# Refining a minibinder against a Winogradskyella lipocalin-like protein

The target is a lipocalin-like domain-containing protein from Winogradskyella, possibly just one domain of it. All structures and binding outcomes here are predictions from a model, not laboratory measurements.

Target sequence: MRTSIYTLLLLLLFTSCKNENVENSKSVNESKPSEQSTETPLEGNWEMIGFYNYKDNKVIDSFRTNEGYRQVKMFNKNKVMWSKLVPTDSIEWFGYGSYTATDSTLTEQMQYGSSVMNQIIAEQKEFNYKLVVTKNTFSQIRTDDEGNAVYSENYRRIN

Starting design: SEEIEKERKRLIAEAIRLIAKIQKTQRSLANFMSLLDRTIENQGPNSSDAFMLIDAISAVFSRLIIQAIQLDDTLDELFDL

Predicted structure:
Amino acid sequence: MRTSIYTLLLLLLFTSCKNENVENSKSVNESKPSEQSTETPLEGNWEMIGFYNYKDNKVIDSFRTNEGYRQVKMFNKNKVMWSKLVPTDSIEWFGYGSYTATDSTLTEQMQYGSSVMNQIIAEQKEFNYKLVVTKNTFSQIRTDDEGNAVYSENYRRIN
Amino acid sequence: SEEIEKERKRLIAEAIRLIAKIQKTQRSLANFMSLLDRTIENQGPNSSDAFMLIDAISAVFSRLIIQAIQLDDTLDELFDL
């Protein structure tokens, strides 16, 4: 029984290494500082217009934000903030933090936000996405541990 | 012996401490799972909020596993006295 629990937990730890969710591997002190990014096409204000679901890296469903739901996301040179209107729920959703981006990736370090967001940040504050960006649109794409797309949030530039 | 009884008391106290930590971690997990269920109901299963909650659940679950290992180690030491 004790040998069995060690073996099982060791196997879980090996598979969890790709997640980087073992507490110590994602501590603030062990995160390398992101290189200071140059100004990116993300700078500005954006409104979420919909999202995609993926399977086998292909879009299998698309959805619009047309049920009174709104999300606005704002970037300056190195800071990001967002807020959401969910008319069917009293839970508040908003966050503030820093970000870095390349032409194909977005990494956010959330610092604080609404009560639920603060609880999430206490457990996981780094959020990594693939990025597809043009002058007037962007998509942030959540991937699984193998790098396959799972869903995306799709935004249109307000300004 | 007195040394063994001292060590037994220390290990029992450590096990009780670890059990309390595990119980706290289990309550946090239940809270995030309740928030996830509510978020899925209100926003669907493929919202960013749902995925952020899943990330938090994964982190809490990893912490629970570490705590379980620590408790098992403490119990092994206790049985070896």
């Amino acid at each position: 029984m004790r040998t069995s629990i060690y073996t099982l937990l060791l196997l879980l730890l090996f598979t969890s290494c790709k997640n980087e969710n073992v507490e110590n591997s994602k501590s603030v002190n062990e995160s390398k500082p992101s290189e200071q990014s140059t100004e990116t096409p993300l700078e500005g204000n954006w409104e979420m217009i919909g999202f995609y679901n993926y399977k086998d890296n292909k879009v299998i469903d698309s959805f619009r934000t047309n049920e009174g739901y709104r999300q606005v996301k704002m970037f300056n040179k190195n800071k990001v903030m967002w807020s959401k209107l969910v008319p069917t729920d009293s839970i508040e959703w908003f966050g503030y933090g820093s970000y870095t981006a390349t032409d194909s990736t977005l990494t956010e370090q959330m610092q604080y936000g609404s009560s639920v967001m603060n609880q999430i940040i206490a457990e996981q504050k780094e959020f990594n996405y693939k990025l597809v960006v043009t002058k007037n649109t962007f998509s942030q794409i959540r991937t699984d541990d193998e790098g396959n797309a799972v869903y995306s949030e799709n935004y249109r530039r307000i300004n | 012996s007195e040394e063994i009884e001292k060590e037994r008391k220390r290990l029992i106290a450590e096990a009780i401490r670890l059990i309390a930590k595990i119980q706290k971690t289990q309550r946090s997990l239940a809270n995030f799972m309740s928030l996830l269920d509510r978020t899925i109901e209100n926003q669907g299963p493929n919202s960013s909020d749902a995925f952020m909650l899943i990330d938090a659940i994964s982190a809490v679950f990893s912490r629970l596993i570490i705590q379980a290992i620590q408790l098992d180690d403490t119990l092994d030491e206790l049985f070896d006295l």

The 81-residue binder presents two helices joined by a loop. On the first, F32 and L35 rest against the target helix spanning V116 to E123, while R38 and N42 reach the target loop around D89. On the second, M52 and L53 meet the target's W93 and I120, and D49, D55 and R63 form salt bridges with its K84, R142 and E123, respectively.

Each round makes replacements in the parent sequence, the best design so far, and is judged against it.

## Round 1: S34→A/F51→Y

Binder S34 has no lasting target contact. Binder F51 lies against the target's R142, V150 and Y151, with a backbone hydrogen bond to R142. The pair leaves the predicted hold on the target tighter and is carried forward.

Y51 keeps the same neighbours without that hydrogen bond, and A34 stays clear. Tyrosine may suit this partly polar patch, but the contacts show no obvious cause, and neither replacement can claim sole credit.

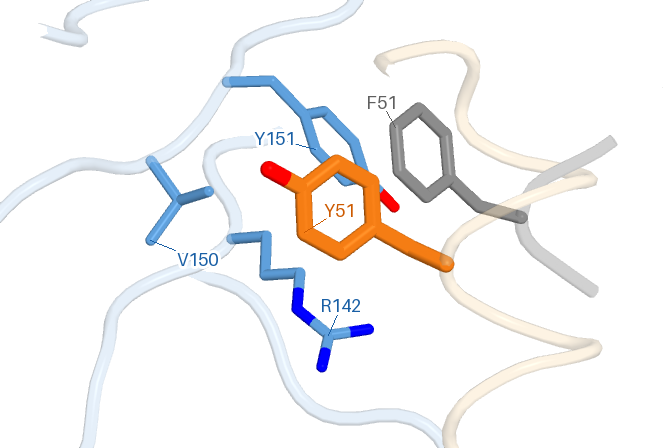
Binder F51→Y beside target R142, V150 and Y151, with the old side chain gray, the new one orange and target residues blue. The close-ups each come from a single predicted structure, whose polar contacts are dashed; the text counts only contacts that most of the models share.

## Round 2: R38→Q

Binder R38 forms a salt bridge with target D89, hydrogen-bonds to S90 and leans on I91. The replacement renders the binder far less sticky in the prediction, so the parent sequence stands.

The model cannot place this variant reliably. Glutamine is shorter and neutral, which suggests that the acidic loop needs arginine's reach and charge.

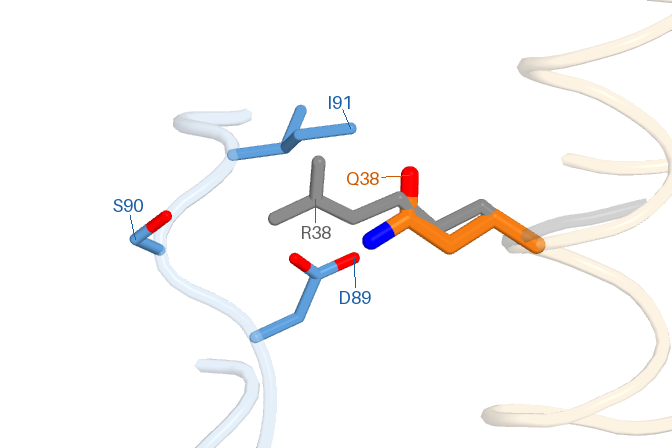
R38→Q, laid onto the earlier pose, with target D89, S90 and I91.

## Round 3: V60→Y/D72→Y

On the second helix, V60 touches target E123, and D72 makes a salt bridge and a backbone hydrogen bond with target R2. In brief, predicted binding is much worse, and both replacements are dropped.

The binder shifts: Y60 meets target Q119, Y72 only grazes R2 and Y6, and binder D49 ends up near the like-charged target E153. Extra bulk or the lost salt bridge could be responsible.

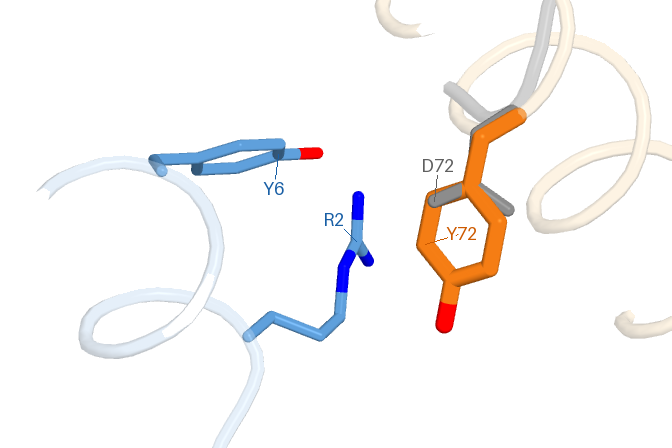
D72→Y with target R2 and Y6, the old binder laid onto the new pose.

## Round 4: L36→S/A68→G

Binder L36 makes no steady contact, and A68 just brushes target L9. This variant's computed binding is on par with that of the parent sequence, which is retained.

Neither new residue engages the target. A few contacts elsewhere disappear at no evident cost, so these side chains probably contribute little to binding.

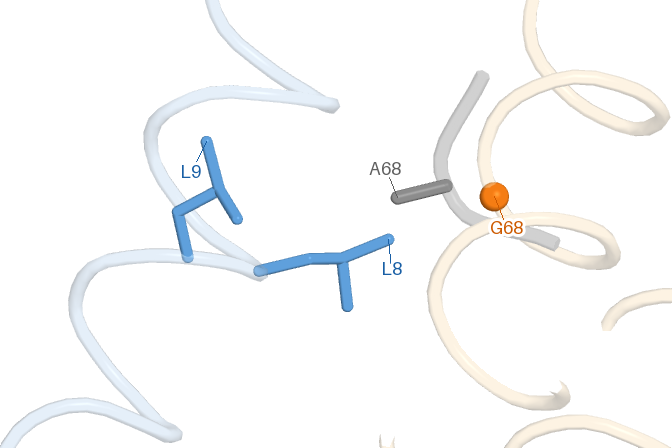
A68→G near target L8 and L9.

## Round 5: D55→L

Binder D55 pairs with R142 on a target strand. After the replacement, the binder is predicted to bind far more loosely, and the aspartate stays.

L55 finds target I120 and F127, but the pose moves and binder F32 loses I120 and E123. A new hydrophobic contact apparently cannot make up for a charge pair that helps position the helix.

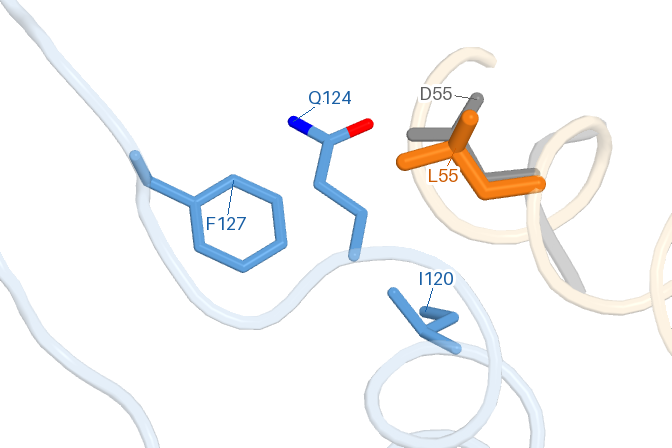
D55→L with target I120, Q124 and F127, the old binder laid onto the new pose.

## Round 6: D37→Y/L53→V/R63→N

Binder D37 skims target K18, L53 nestles against W93 and I120, and R63 forms a salt bridge with E123. These replacements leave the modelled hold much looser and are discarded.

In a shifted pose, Y37 has no steady partner, and the shorter V53 and N63 hardly reach their old ones. Lost hydrophobic contact and lost charge pairing are both plausible causes.

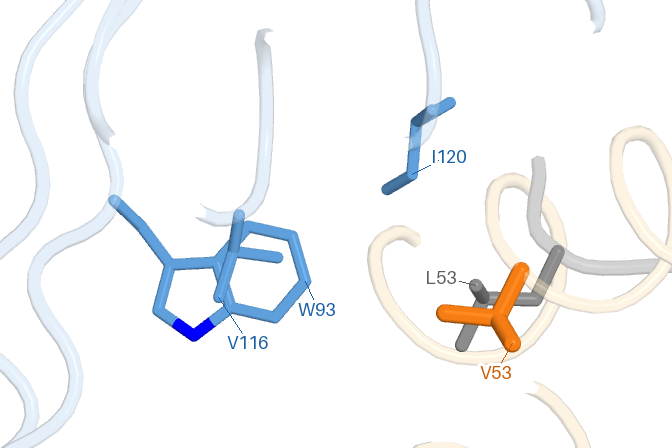
L53→V beside target W93, V116 and I120.

## Round 7: R38→E/Y51→H

Binder R38 grips the target's D89 loop, while Y51 covers its R142, V150 and Y151. Together the replacements make the binder far less sticky by prediction, and neither is kept.

No dependable pose emerges. Glutamate would be expected to repel D89, and since losing R38 alone was so costly in round 2, little can be concluded about histidine.

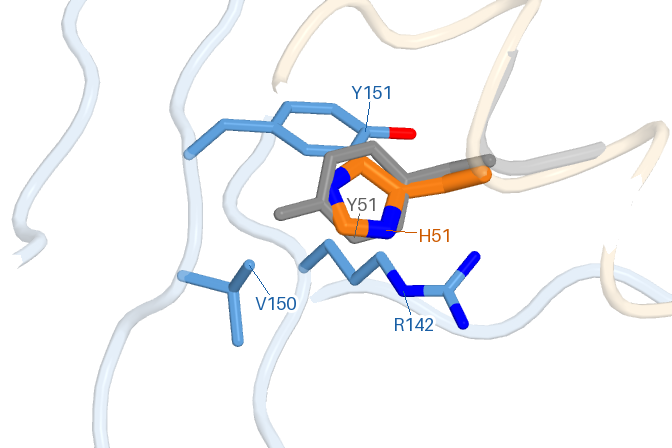
Y51→H, laid onto the earlier pose, with target R142, V150 and Y151.

## Round 8: D49→E/Y51→F/A56→P

Binder D49 touches target K84 and W93, Y51 occupies the patch by R142, and A56 sits against E123. The computed verdict is far worse, leaving the parent sequence unchanged.

The binder docks differently, with E49 faintly touching target Q124 and R142, F51 on target I120, and P56 on the target's own F51. Proline is a natural suspect because it disrupts helices, though it is not tested alone.

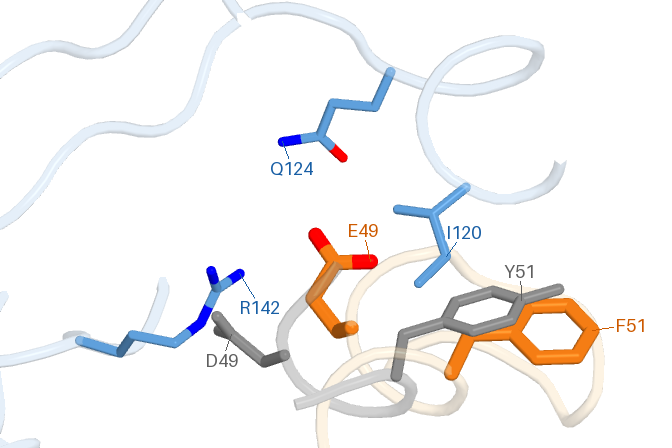
Y51→F and D49→E with target I120, Q124 and R142, the old binder laid onto the new pose.

## Round 9: I40→L/A56→K

Binder I40 has no regular target partner, and A56 lies close against target E123. Predicted binding for this variant is much weaker than for the parent sequence, so it is set aside.

L40 remains out of contact. K56 forms a salt bridge with target E153 and touches target F51, but in a different binding mode. Together with round 8, this suggests that the original pose favors a small, helix-friendly residue at 56.

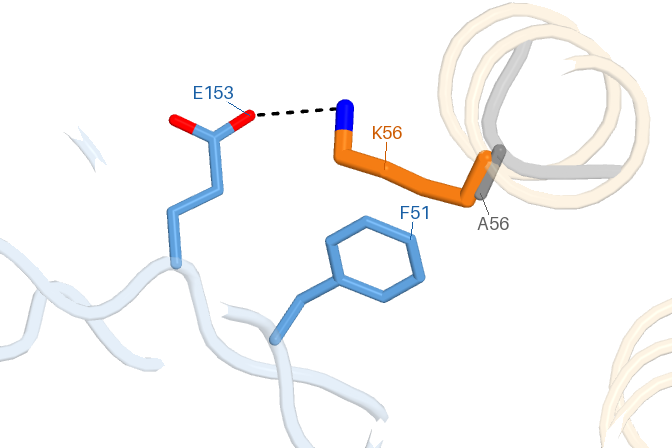
A56→K with target F51 and E153, the old binder laid onto the new pose.

## Round 10: F32→Q

Binder F32 spreads across Q119, I120 and E123 on the target helix. With glutamine there, the binder is expected to bind far more loosely, and phenylalanine is retained.

The prediction settles on no trustworthy arrangement. A flexible polar side chain probably cannot cover I120 and its neighbours as the broad ring does.

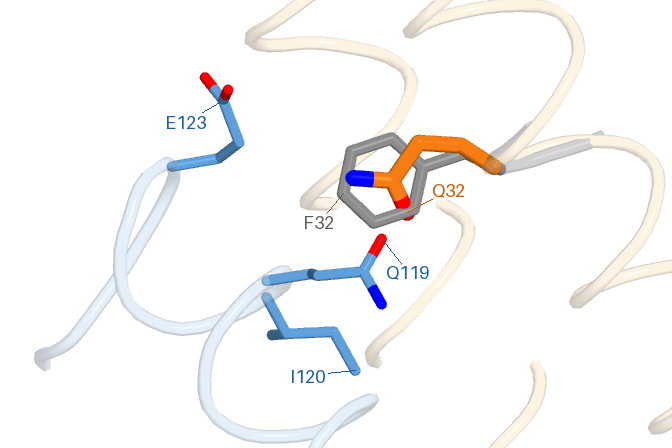
F32→Q, laid onto the earlier pose, with target Q119, I120 and E123.

## Round 11: D49→S

Binder D49 forms a salt bridge with target K84 and rests against W93. The replacement tightens the predicted hold and joins the parent sequence.

S49 hydrogen-bonds to K84 and still touches W93. A small neutral side chain may be cheaper to bury beside tryptophan than a carboxylate, while still giving the lysine a partner. A salt bridge is not always the best option.

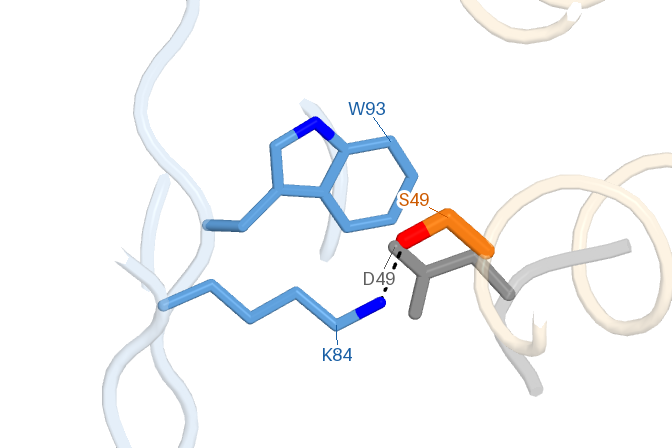
D49→S beside target K84 and W93.

## Round 12: D55→W/I65→Y

Binder D55 holds its salt bridge to target R142, whereas I65 has no steady contact. The modelled binder becomes less sticky, and the pair is rejected.

W55 lies against target R142 and Q124, hydrogen-bonding to the latter, and Y65 reaches target L10 and F14. However, the pose shifts and binder Y51 loses R142. As in round 5, added surface seems not to repay the missing charge.

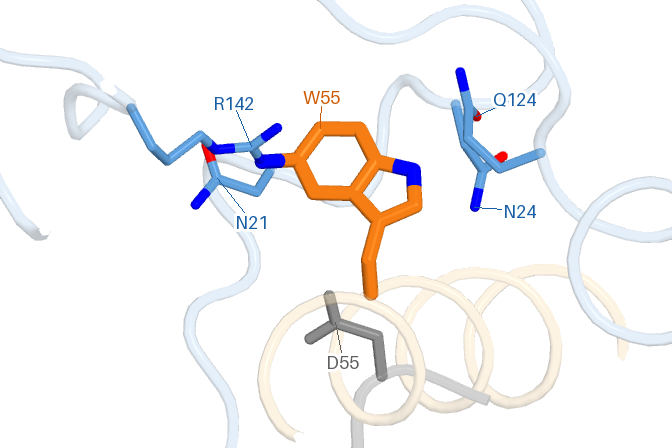
D55→W among target N21, N24, Q124 and R142.

## Round 13: S28→I/D37→S/A59→I

Binder S28 and A59 each only graze target E123, and D37 now has no lasting contact. In a word, the prediction is better, and all three replacements enter the parent sequence.

I59 settles against target E123 and Q124, while I28 still only grazes E123 and S37 stays clear. Filling space at 59 is the likeliest explanation, although no variant isolates it.

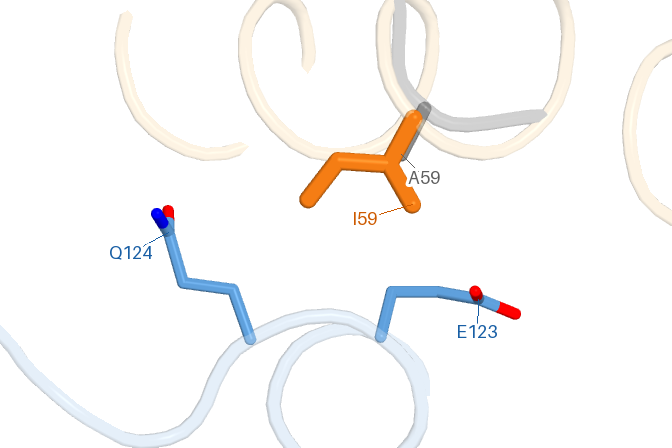
A59→I with target E123 and Q124, the old binder laid onto the new pose.

## Round 14: L53→K

Binder L53 fits against target W93 and I120. The lysine variant's computed binding is far weaker than that of the parent sequence, which stands.

K53 makes only glancing contact with target W93, V116 and I120. The binder shifts, and its N42 loses target T88. Charge probably suits this greasy patch poorly; given round 6, both hydrophobicity and reach seem to matter.

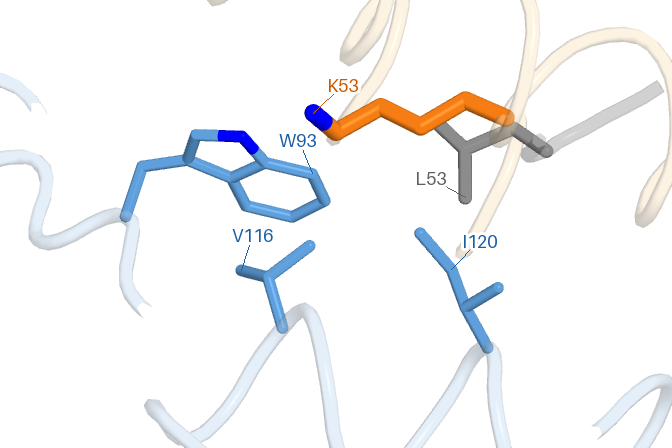
L53→K beside target W93, V116 and I120.

## Round 15: N46→F/L64→F

N46, in the binder's loop, touches target N53, while L64 has no stable contact. After these replacements the binder is predicted to bind more loosely, so they are not adopted.

F46 keeps N53 and adds a backbone hydrogen bond to target S62, and F64 finds no partner. Nearby, binder S48 loses target Y151 and E153, and Y51 trades R142 for target F51 and N53. A bulky loop residue may disturb the start of the second helix.

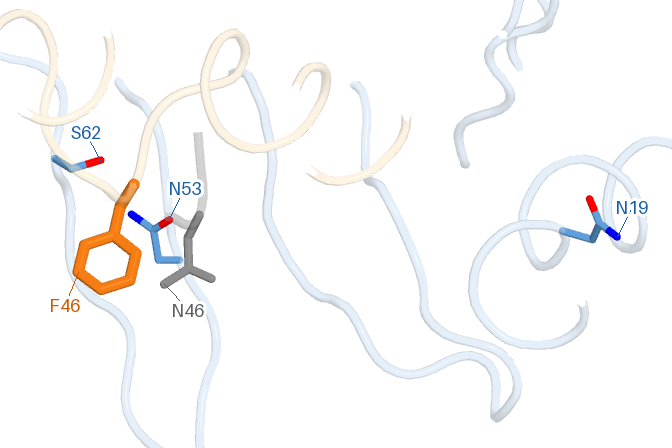
N46→F near target N19, N53 and S62.

## Round 16: Y51→Q/D55→F/D76→E

Binder Y51 and D55 both engage target R142, the tyrosine also covering V150 and Y151, while D76 brushes R2. The set leaves the predicted hold looser and is not kept.

In a shifted pose, Q51 touches target F51 and Y151, F55 meets Q124, F127 and R142, and E76 skims M1. Binder N42 also loses hydrogen bonds to target Y69 and T88, though its backbone gains one to T88. Losing the D55 salt bridge may again contribute.

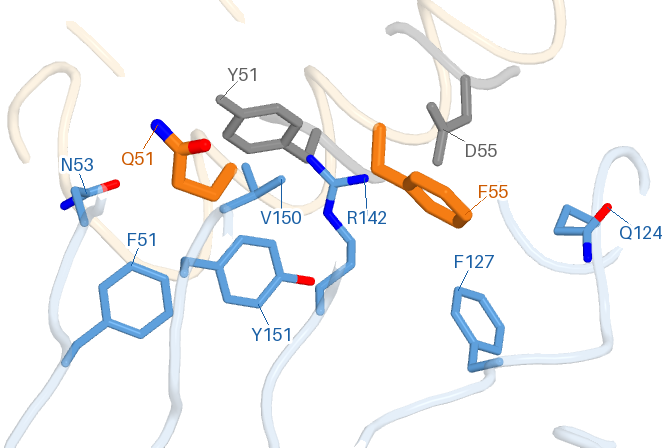
Y51→Q and D55→F with target F51, N53, Q124, F127, R142, V150 and Y151.

## The final design

The best design carries S28→I/S34→A/D37→S/D49→S/F51→Y/A59→I. It is predicted to bind far better than the start, with a confidently modelled interface.

Final sequence: SEEIEKERKRLIAEAIRLIAKIQKTQRILANFMALLSRTIENQGPNSSSAYMLIDAISIVFSRLIIQAIQLDDTLDELFDL

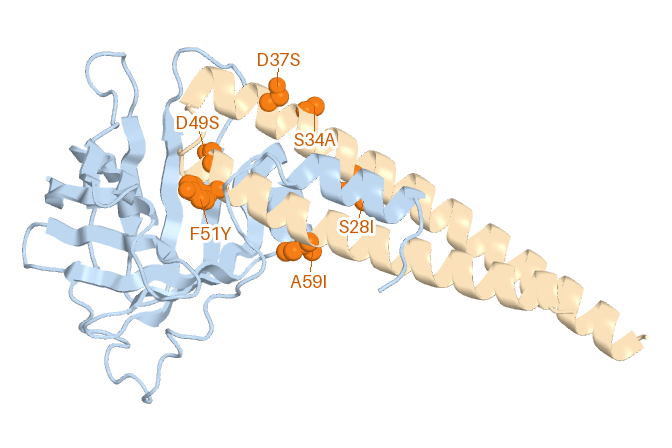
The final complex, with the target pale blue, the binder pale orange and side chains that differ from the start as orange spheres.

## What this target wants

The predictions favor a hydrophobic centre, with an aromatic ring at binder position 32 and leucine at 53 covering the target's I120 and W93. Binder M52 shares that surface but was never varied. Around this centre, they favor arginine at 38 for target D89, aspartate at 55 for target R142, and a small neutral hydrogen-bonding residue at 49 for target K84.

Less certainly, because they were tested only in combination, the predictions favor tyrosine at binder position 51, isoleucine at 59, alanine at 56, arginine at 63 and modest side chains at 46 and 60.

They disfavor polar or charged residues in the hydrophobic centre, proline within the second helix, and trading the charges at 38 or 55 for other contacts. New contacts repeatedly fail to improve predicted binding when the binder moves out of its established pose.